Interviewer: What is the target?

Designer: The archaeal transcription elongation factor Spt5, here paired with an 84-residue minibinder.

Interviewer: These are the sequences.

Target: MADEAAQQAIPKSAIFAVKTTANQERSVANLIAMVTRKENLDIRSVLVPEELKGYVLVESPMAEIVEDCIKNIPHAKAVVRGASSITEVQHFLAPKPTVTGISEGDIVELTAGPFKGEKARVKRIDEAKEEITVELSEAMVPIPVTVRGDIVRVLSKEETGAKK

Starting binder: MSRILKLLIKILRKLGYDFNPDDPKDEEEIKRVVEALKKTYKGRGSGYIIFENNGNIYKIDIRYDKKTKESKVKLEKEEIEENQ

The predicted pose of the binder on its target:
């Protein structure tokens, strides 16, 4: 049979986040698939979760493979360090609730994605899109991230008293 | 089989669908996965998933339509060697 040396070297895959230009996520995903096929790269799937704006998730054994793939892809900016486990991706695939219960000014924890475990403050809520924009609290510079509301957990409510 | 596809099947099995979690999926079974996803995401969930299976590229586009309050699921298959 064909040599399966890639299986021997790297038997499992991980999920890597690729930062993209906003609203180019699907385009980048399609280009990743095209380059993967043309160059026979070990990239096994690509996921564009609507909950993460400006990111694409790529399944591969190694970050280096993903970095090679995106070198010449427009709107693909960088592979983010800190690969997500495959079990964290399950959160993006399961059915999701709405943004109910989240208010501007709340402190939340991101429960999935490349920023899992990070604390952030809610800056904007778009109920029509079921999205929130948060700023990561532990960064030296505020880093805005737009996510679906179902990948956050409220840690602290602003003093409006709605939680009771 | 991609681990993402295996994960989708695992989720569907927890919801009561009868898929074999370990076997490779032919095109007809992938279509049944898509129909199950349509029912699963009828009121929520969206995303875009690309995976390779048996030499073909499959693309599943799950969009929630807020006007109809239903999820639309589209399956595209790209044939090998058909690009210019």
């Amino acid at each position: 049979m064909a040599d399966e040396a890639a299986q021997q070297a790297i038997p499992k895959s991980a999920i890597f986040a690729v930062k993209t230009t906003a609203n180019q996520e699907r385009s980048v995903a399609n280009l990743i698939a095209m380059v993967t096929r043309k160059e026979n790269l070990d990239i096994r799937s690509v996921l564009v979760p609507e909950e993460l704006k400006g990111y694409v998730l790529v399944e591969s054994p190694m970050a280096e493979i993903v970095e090679d793939c995106i070198k010449n892809i427009p709107h693909a900016k960088a592979v983010v360090r800190g690969a997500s486990s495959i079990t964290e991706v399950q959160h993006f695939l399961a059915p999701k609730p709405t943004v109910t219960g989240i208010s501007e000014g709340d402190i939340v924890e991101l429960t999935a994605g490349p920023f899992k475990g990070e604390k952030a403050r809610v800056k904007r809520i778009d109920e029509a899109k079921e999205e929130i924009t948060v700023e990561l609290s532990e960064a030296m510079v505020p880093i805005p991230v737009t996510v679906r509301g179902d990948i956050v957990r409220v840690l602290s409510k602003e003093e409006t008293g709605a939680k009771k | 089989m991609s681990r993402i596809l295996k994960l989708l099947i695992k989720i569907l099995r927890k919801l009561g669908y009868d898929f074999n979690p370990d076997d490779p999926k032919d095109e007809e079974e992938i279509k049944r996965v898509v129909e199950a996803l349509k029912k699963t995401y009828k009121g929520r969930g969206s995303g875009y998933i690309i995976f390779e299976n048996n030499g073909n590229i499959y693309k599943i586009d799950i969009r929630y339509d807020k006007k109809t309050k239903e999820s639309k699921v589209k399956l595209e298959k790209e044939e090998i060697e058909e690009n210019q």

Where is the site?

Designer: It spans the target's strand from Arg44 to Pro49, the helix bearing Ala29 and Ala33, and the stretch from Ile86 to Lys96. All structures and outcomes here are computed, with no experiment behind them. Each step is compared with the reference, the best design so far.

Interviewer: The first mutation is Ile50→Ser. The binder's isoleucine rests on target Ala29, Ala33 and Val46, sharing a backbone hydrogen bond with the valine. Is predicted binding up, down or flat?

Designer: Flat, so the reference stays. The pose shifts and the serine's backbone pairs with target Arg44 instead. New contacts elsewhere may offset the lost packing.

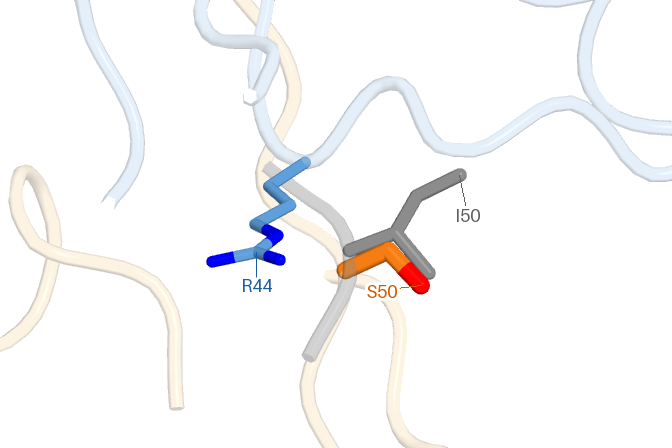
Ile50→Ser near target Arg44, with the old binder overlaid on the new pose; old side chains are gray, new ones orange and target residues blue. These views use one predicted model apiece and draw its polar contacts as dashes; some don't hold up in repeat predictions, and the text doesn't count them.

Interviewer: Ile4, in the binder's first helix, lies against target Ser45 and Leu93. Is the Ile4→Glu variant predicted to bind more strongly?

Designer: No, it appears to bind far more weakly and is dropped. No reliable pose emerges. Burying a carboxylate on a largely nonpolar surface probably costs too much.

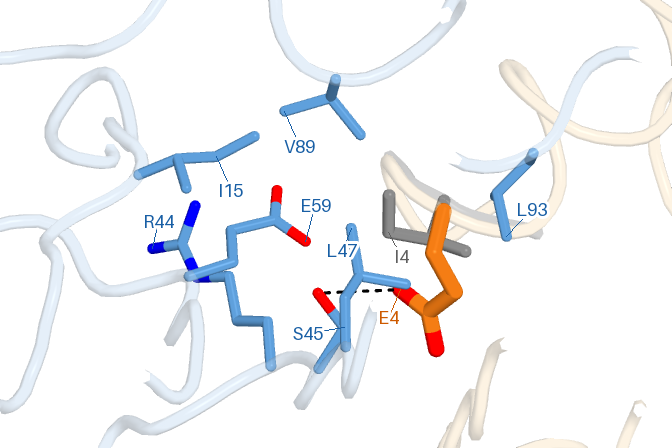
Ile4→Glu with target Ile15, Ser45, Leu47 and Leu93.

Interviewer: Ile49, on the binder's first strand, touches target Leu47. Is modelled binding preserved, improved or reduced following Ile49→Tyr?

Designer: Reduced, so isoleucine stays. Tyrosine keeps that contact and also reaches target Leu93, so the contacts don't explain the decline. The ring may simply fit less comfortably.

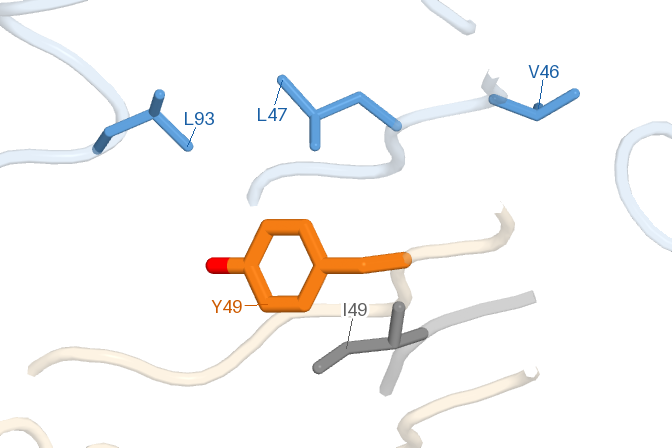
Ile49→Tyr with target Val46, Leu47 and Leu93.

Interviewer: Next come Arg44→Leu and Lys77→Ile. The binder's loop arginine lies along target Lys96, Pro97 and Thr98 and forms a salt bridge with Glu130, while the lysine has no steady partner. Up, down or flat?

Designer: Flat in the prediction, and neither is kept. Leucine touches target Pro95, and Ile77 makes no lasting contact. The salt bridge seems dispensable.

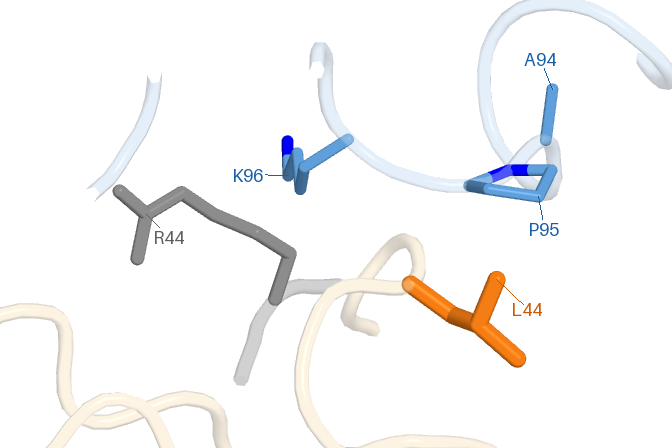
Arg44→Leu with target Ala94, Pro95 and Lys96, the old binder overlaid on the new pose.

Interviewer: Binder Arg3 hydrogen-bonds with target Ser13 and Glu59 and leans on Glu59 and Ile86. Is Arg3→Lys predicted to bind more strongly?

Designer: No, it appears comparable, leaving the reference unchanged. Lysine gives up Ile86 but retains both hydrogen bonds, plausibly because it is also long and positive.

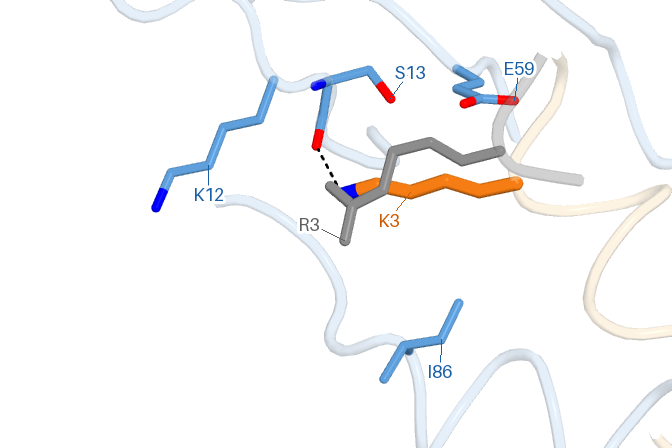
Arg3→Lys with target Ser13, Glu59 and Ile86.

Interviewer: Now Arg44→Lys, at the arginine bridging to target Glu130, comes with Ile62→Val, which grazes target Arg26. Is computed binding preserved, improved or reduced?

Designer: Preserved, and neither carries forward. Lysine contacts only target Thr98, and valine still just brushes Arg26. Again the salt bridge disappears at no evident cost.

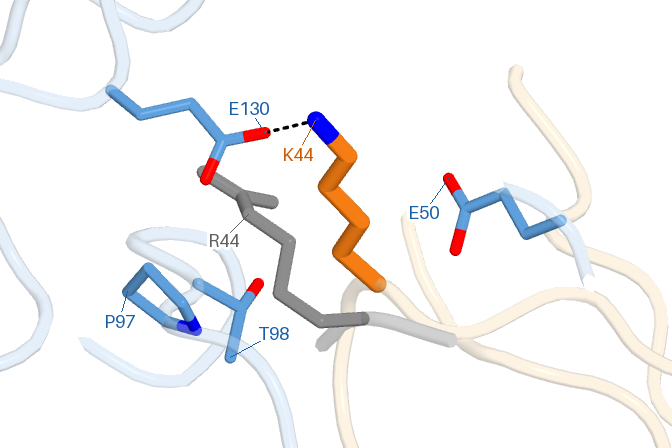
Arg44→Lys with target Pro97, Thr98 and Glu130, the old binder overlaid on the new pose.

Interviewer: What about Gly45→Pro with Gly47→Met? The binder's first glycine sits in a loop without a steady contact. The second, on the strand, skims target Arg26, Val48 and Glu50. Is the prediction up, down or flat?

Designer: Up, and this becomes the reference. Proline meets target Glu51, while methionine settles against target Leu47 and Leu93. Methionine may fill a hydrophobic gap and proline may stiffen the loop, but their contributions can't be separated.

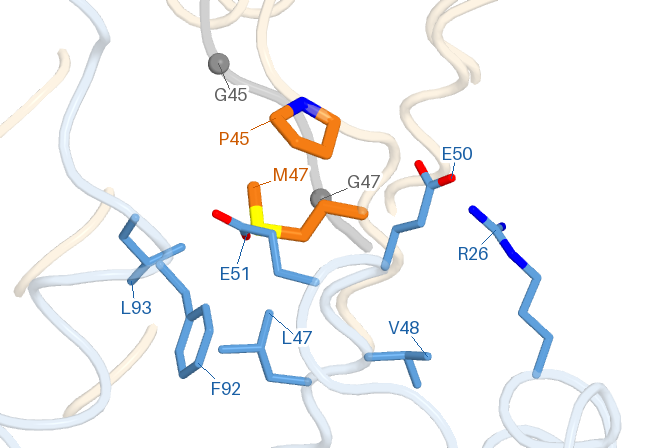
Gly45→Pro and Gly47→Met with target Leu47, Glu51 and Leu93.

Interviewer: Binder Arg3 still bonds to target Ser13 and Glu59 and touches Ile86. Is Arg3→Leu predicted to bind more strongly?

Designer: No, it looks comparable, so arginine stays. Leucine loses the Ser13 bond, but its backbone still bonds to Glu59 and its side chain rests on Glu59 and Ile86. Positive charge seems optional here.

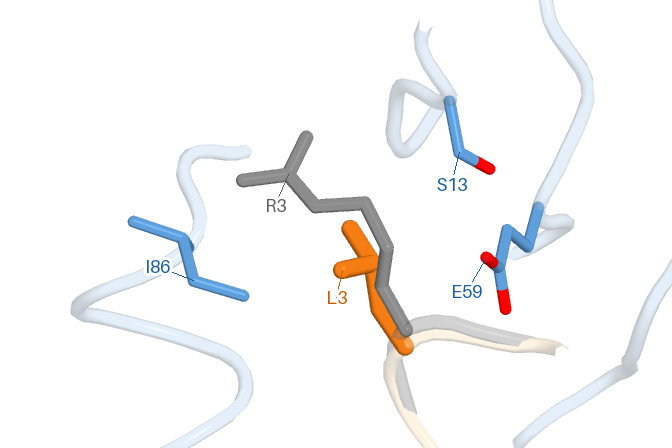
Arg3→Leu with target Ser13, Glu59 and Ile86.

Interviewer: Take Ser2→Asp with Lys66→Arg. The binder's serine touches target Arg44 and hydrogen-bonds to Ser45 and Glu59, while the lysine has no regular partner. Is expected binding preserved, improved or reduced?

Designer: Preserved, with no change of reference. Aspartate makes only glancing contacts and binder Arg3 loses its hydrogen bonds, but Arg66 forms a salt bridge with target Glu50. Losses and gains may cancel.

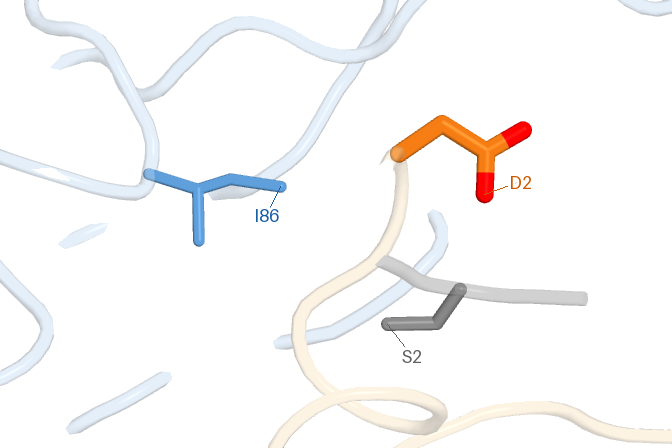
Ser2→Asp near target Ile86, the old binder overlaid on the new pose.

Interviewer: Binder Ile50 sits on target Ala29 and Ala33, its backbone paired with Val46. Up, down or flat after Ile50→Tyr?

Designer: Down in the model, so it is discarded. Tyrosine keeps the backbone bond and touches target Ala33, Ser45 and Val46, but leaves Ala29. Since serine is tolerated, the trouble is probably excess bulk.

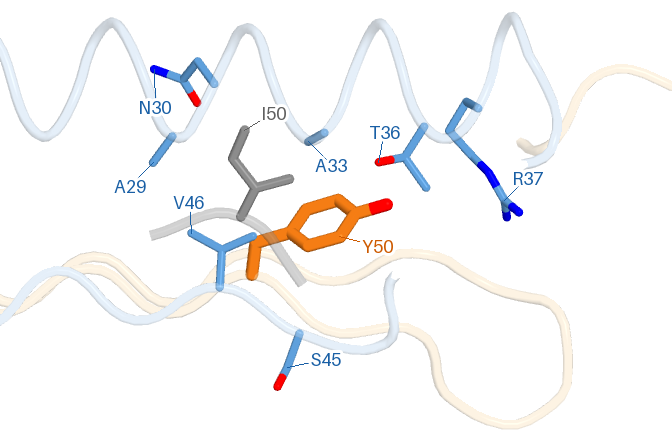
Ile50→Tyr with target Ala29, Ala33, Ser45 and Val46.

Interviewer: Thr40, in the binder's second helix, rests on target Pro95. Is Thr40→Val predicted to bind more strongly?

Designer: No, about equally, and threonine remains. Valine has nearly the same shape and makes the same contact, suggesting that the hydroxyl matters little.

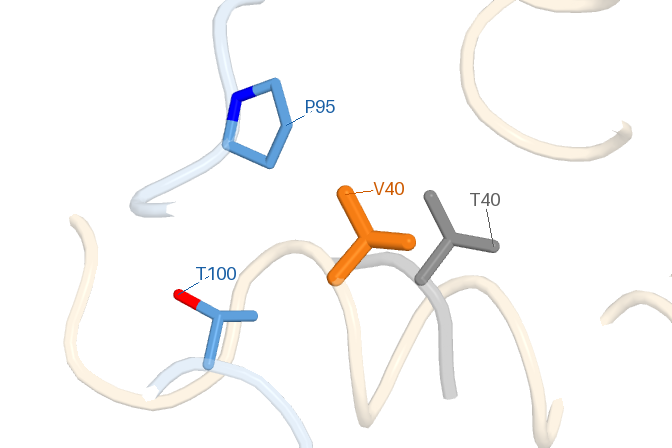
Thr40→Val with target Pro95 and Thr100.

Interviewer: Binder Glu52 pairs its backbone with target Arg44. Is modelled binding preserved, improved or reduced following Glu52→Gln?

Designer: Preserved, so the reference holds. Glutamine bonds to the backbone of target Ile43 instead, perhaps an even exchange.

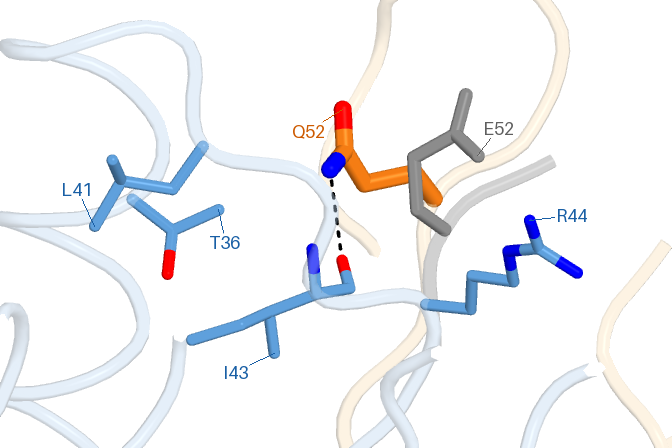
Glu52→Gln with target Ile43 and Arg44.

Interviewer: Consider Ile4→Lys with Lys59→Arg. The binder's isoleucine now nestles against target Ile15, Ser45 and Val89, its backbone bonded to Glu59. Its Lys59 hydrogen-bonds to target Asn30. Up, down or flat?

Designer: Far down, by prediction, and both are dropped. The pose shifts, leaving Lys4 against target Arg44, while Arg59 keeps the Asn30 bond. The mutations aren't separated, but the glutamate result makes charge at position 4 the likelier cause.

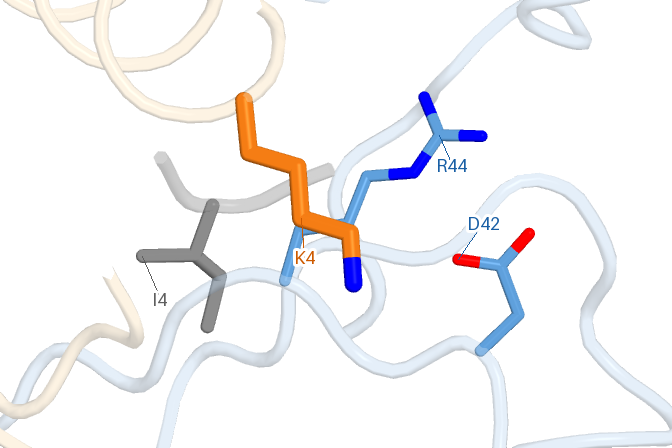
Ile4→Lys with target Asp42 and Arg44, the old binder overlaid on the new pose.

Interviewer: In this reference, binder Arg44 bonds to the backbone of target Phe92 and Ala94 and touches Lys96. Is Arg44→Gly predicted to bind more strongly?

Designer: Yes, it appears to, and it becomes the reference. Glycine forms a backbone hydrogen bond with target Lys96, and binder Ile4 and Leu8 pick up target Leu47 and Leu93, respectively. Glycine's flexibility may let the loop settle in a way that leucine and lysine, tried before Pro45 and Met47 arrive, don't.

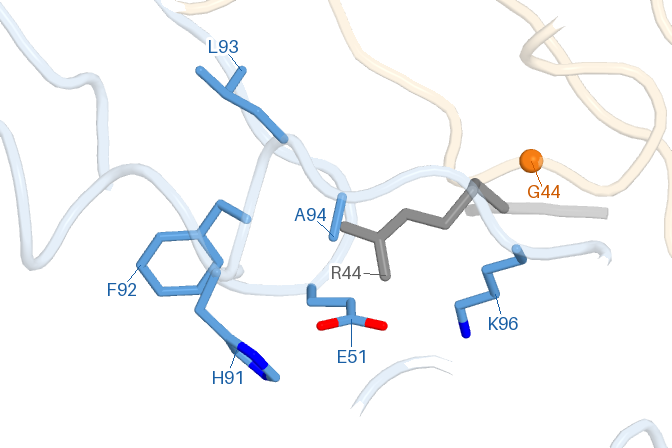
Arg44→Gly with target Phe92, Ala94 and Lys96.

Interviewer: Then there is Leu7→Glu with Lys10→Asn. The binder's leucine lies on target Ile86, Gln90 and Leu93, and the lysine grazes Gln90. Is predicted binding preserved, improved or reduced?

Designer: Preserved, and neither is adopted. Glutamate keeps the leucine's contacts and adds a hydrogen bond to Gln90, while asparagine has no steady partner. Position 7 is probably exposed enough to accommodate a charge.

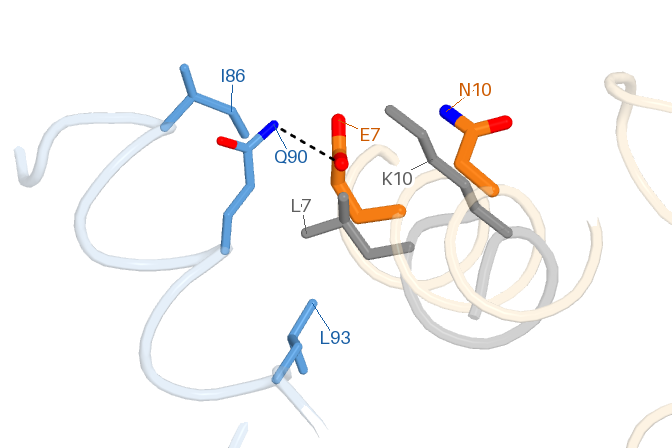
Leu7→Glu and Lys10→Asn with target Ile86, Gln90 and Leu93.

Interviewer: Which design is best overall?

Designer: The one carrying Arg44→Gly, Gly45→Pro and Gly47→Met. It has a confidently modelled interface and is predicted to bind far better than the start.

Its sequence is: MSRILKLLIKILRKLGYDFNPDDPKDEEEIKRVVEALKKTYKGGPSMYIIFENNGNIYKIDIRYDKKTKESKVKLEKEEIEENQ

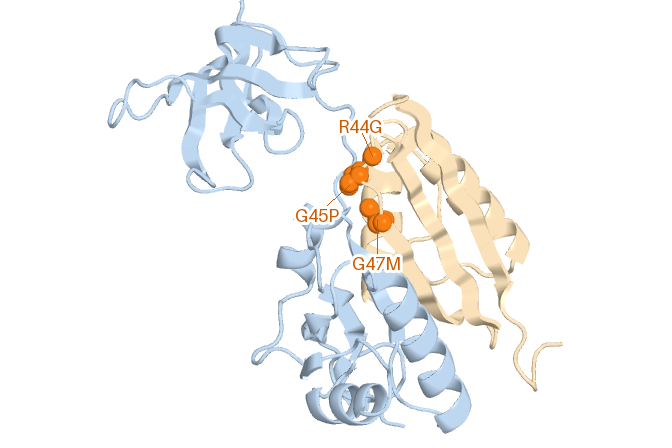
The final complex, with the target pale blue, the binder pale orange and side chains that differ from the start as orange spheres.

Interviewer: So what does this target want from a binder?

Designer: The predictions favor a strand paired along the target's own, with binder Tyr48 and Ile50 bonding through their backbones to target Val48 and Val46. Polar contacts flank it, from binder Tyr48 and Lys59 to target Asn30 and from binder Asp61 to target Arg26, though their importance isn't isolated.

They also favor nonpolar cover for target Leu47 and Leu93, supplied between them by binder Ile4, Leu8, Ile11, Tyr41 and Met47. In the binder's loop, they prefer glycine at 44, bonded to target Lys96, and proline at 45, which arrives with Met47 and ends up against target Pro95.

Binder positions 3, 7, 40 and 52 tolerate the substitutions tried. The predictions weigh against tyrosine at 49 or 50 and, most strongly, against charge at position 4, where a hydrophobic side chain is favored.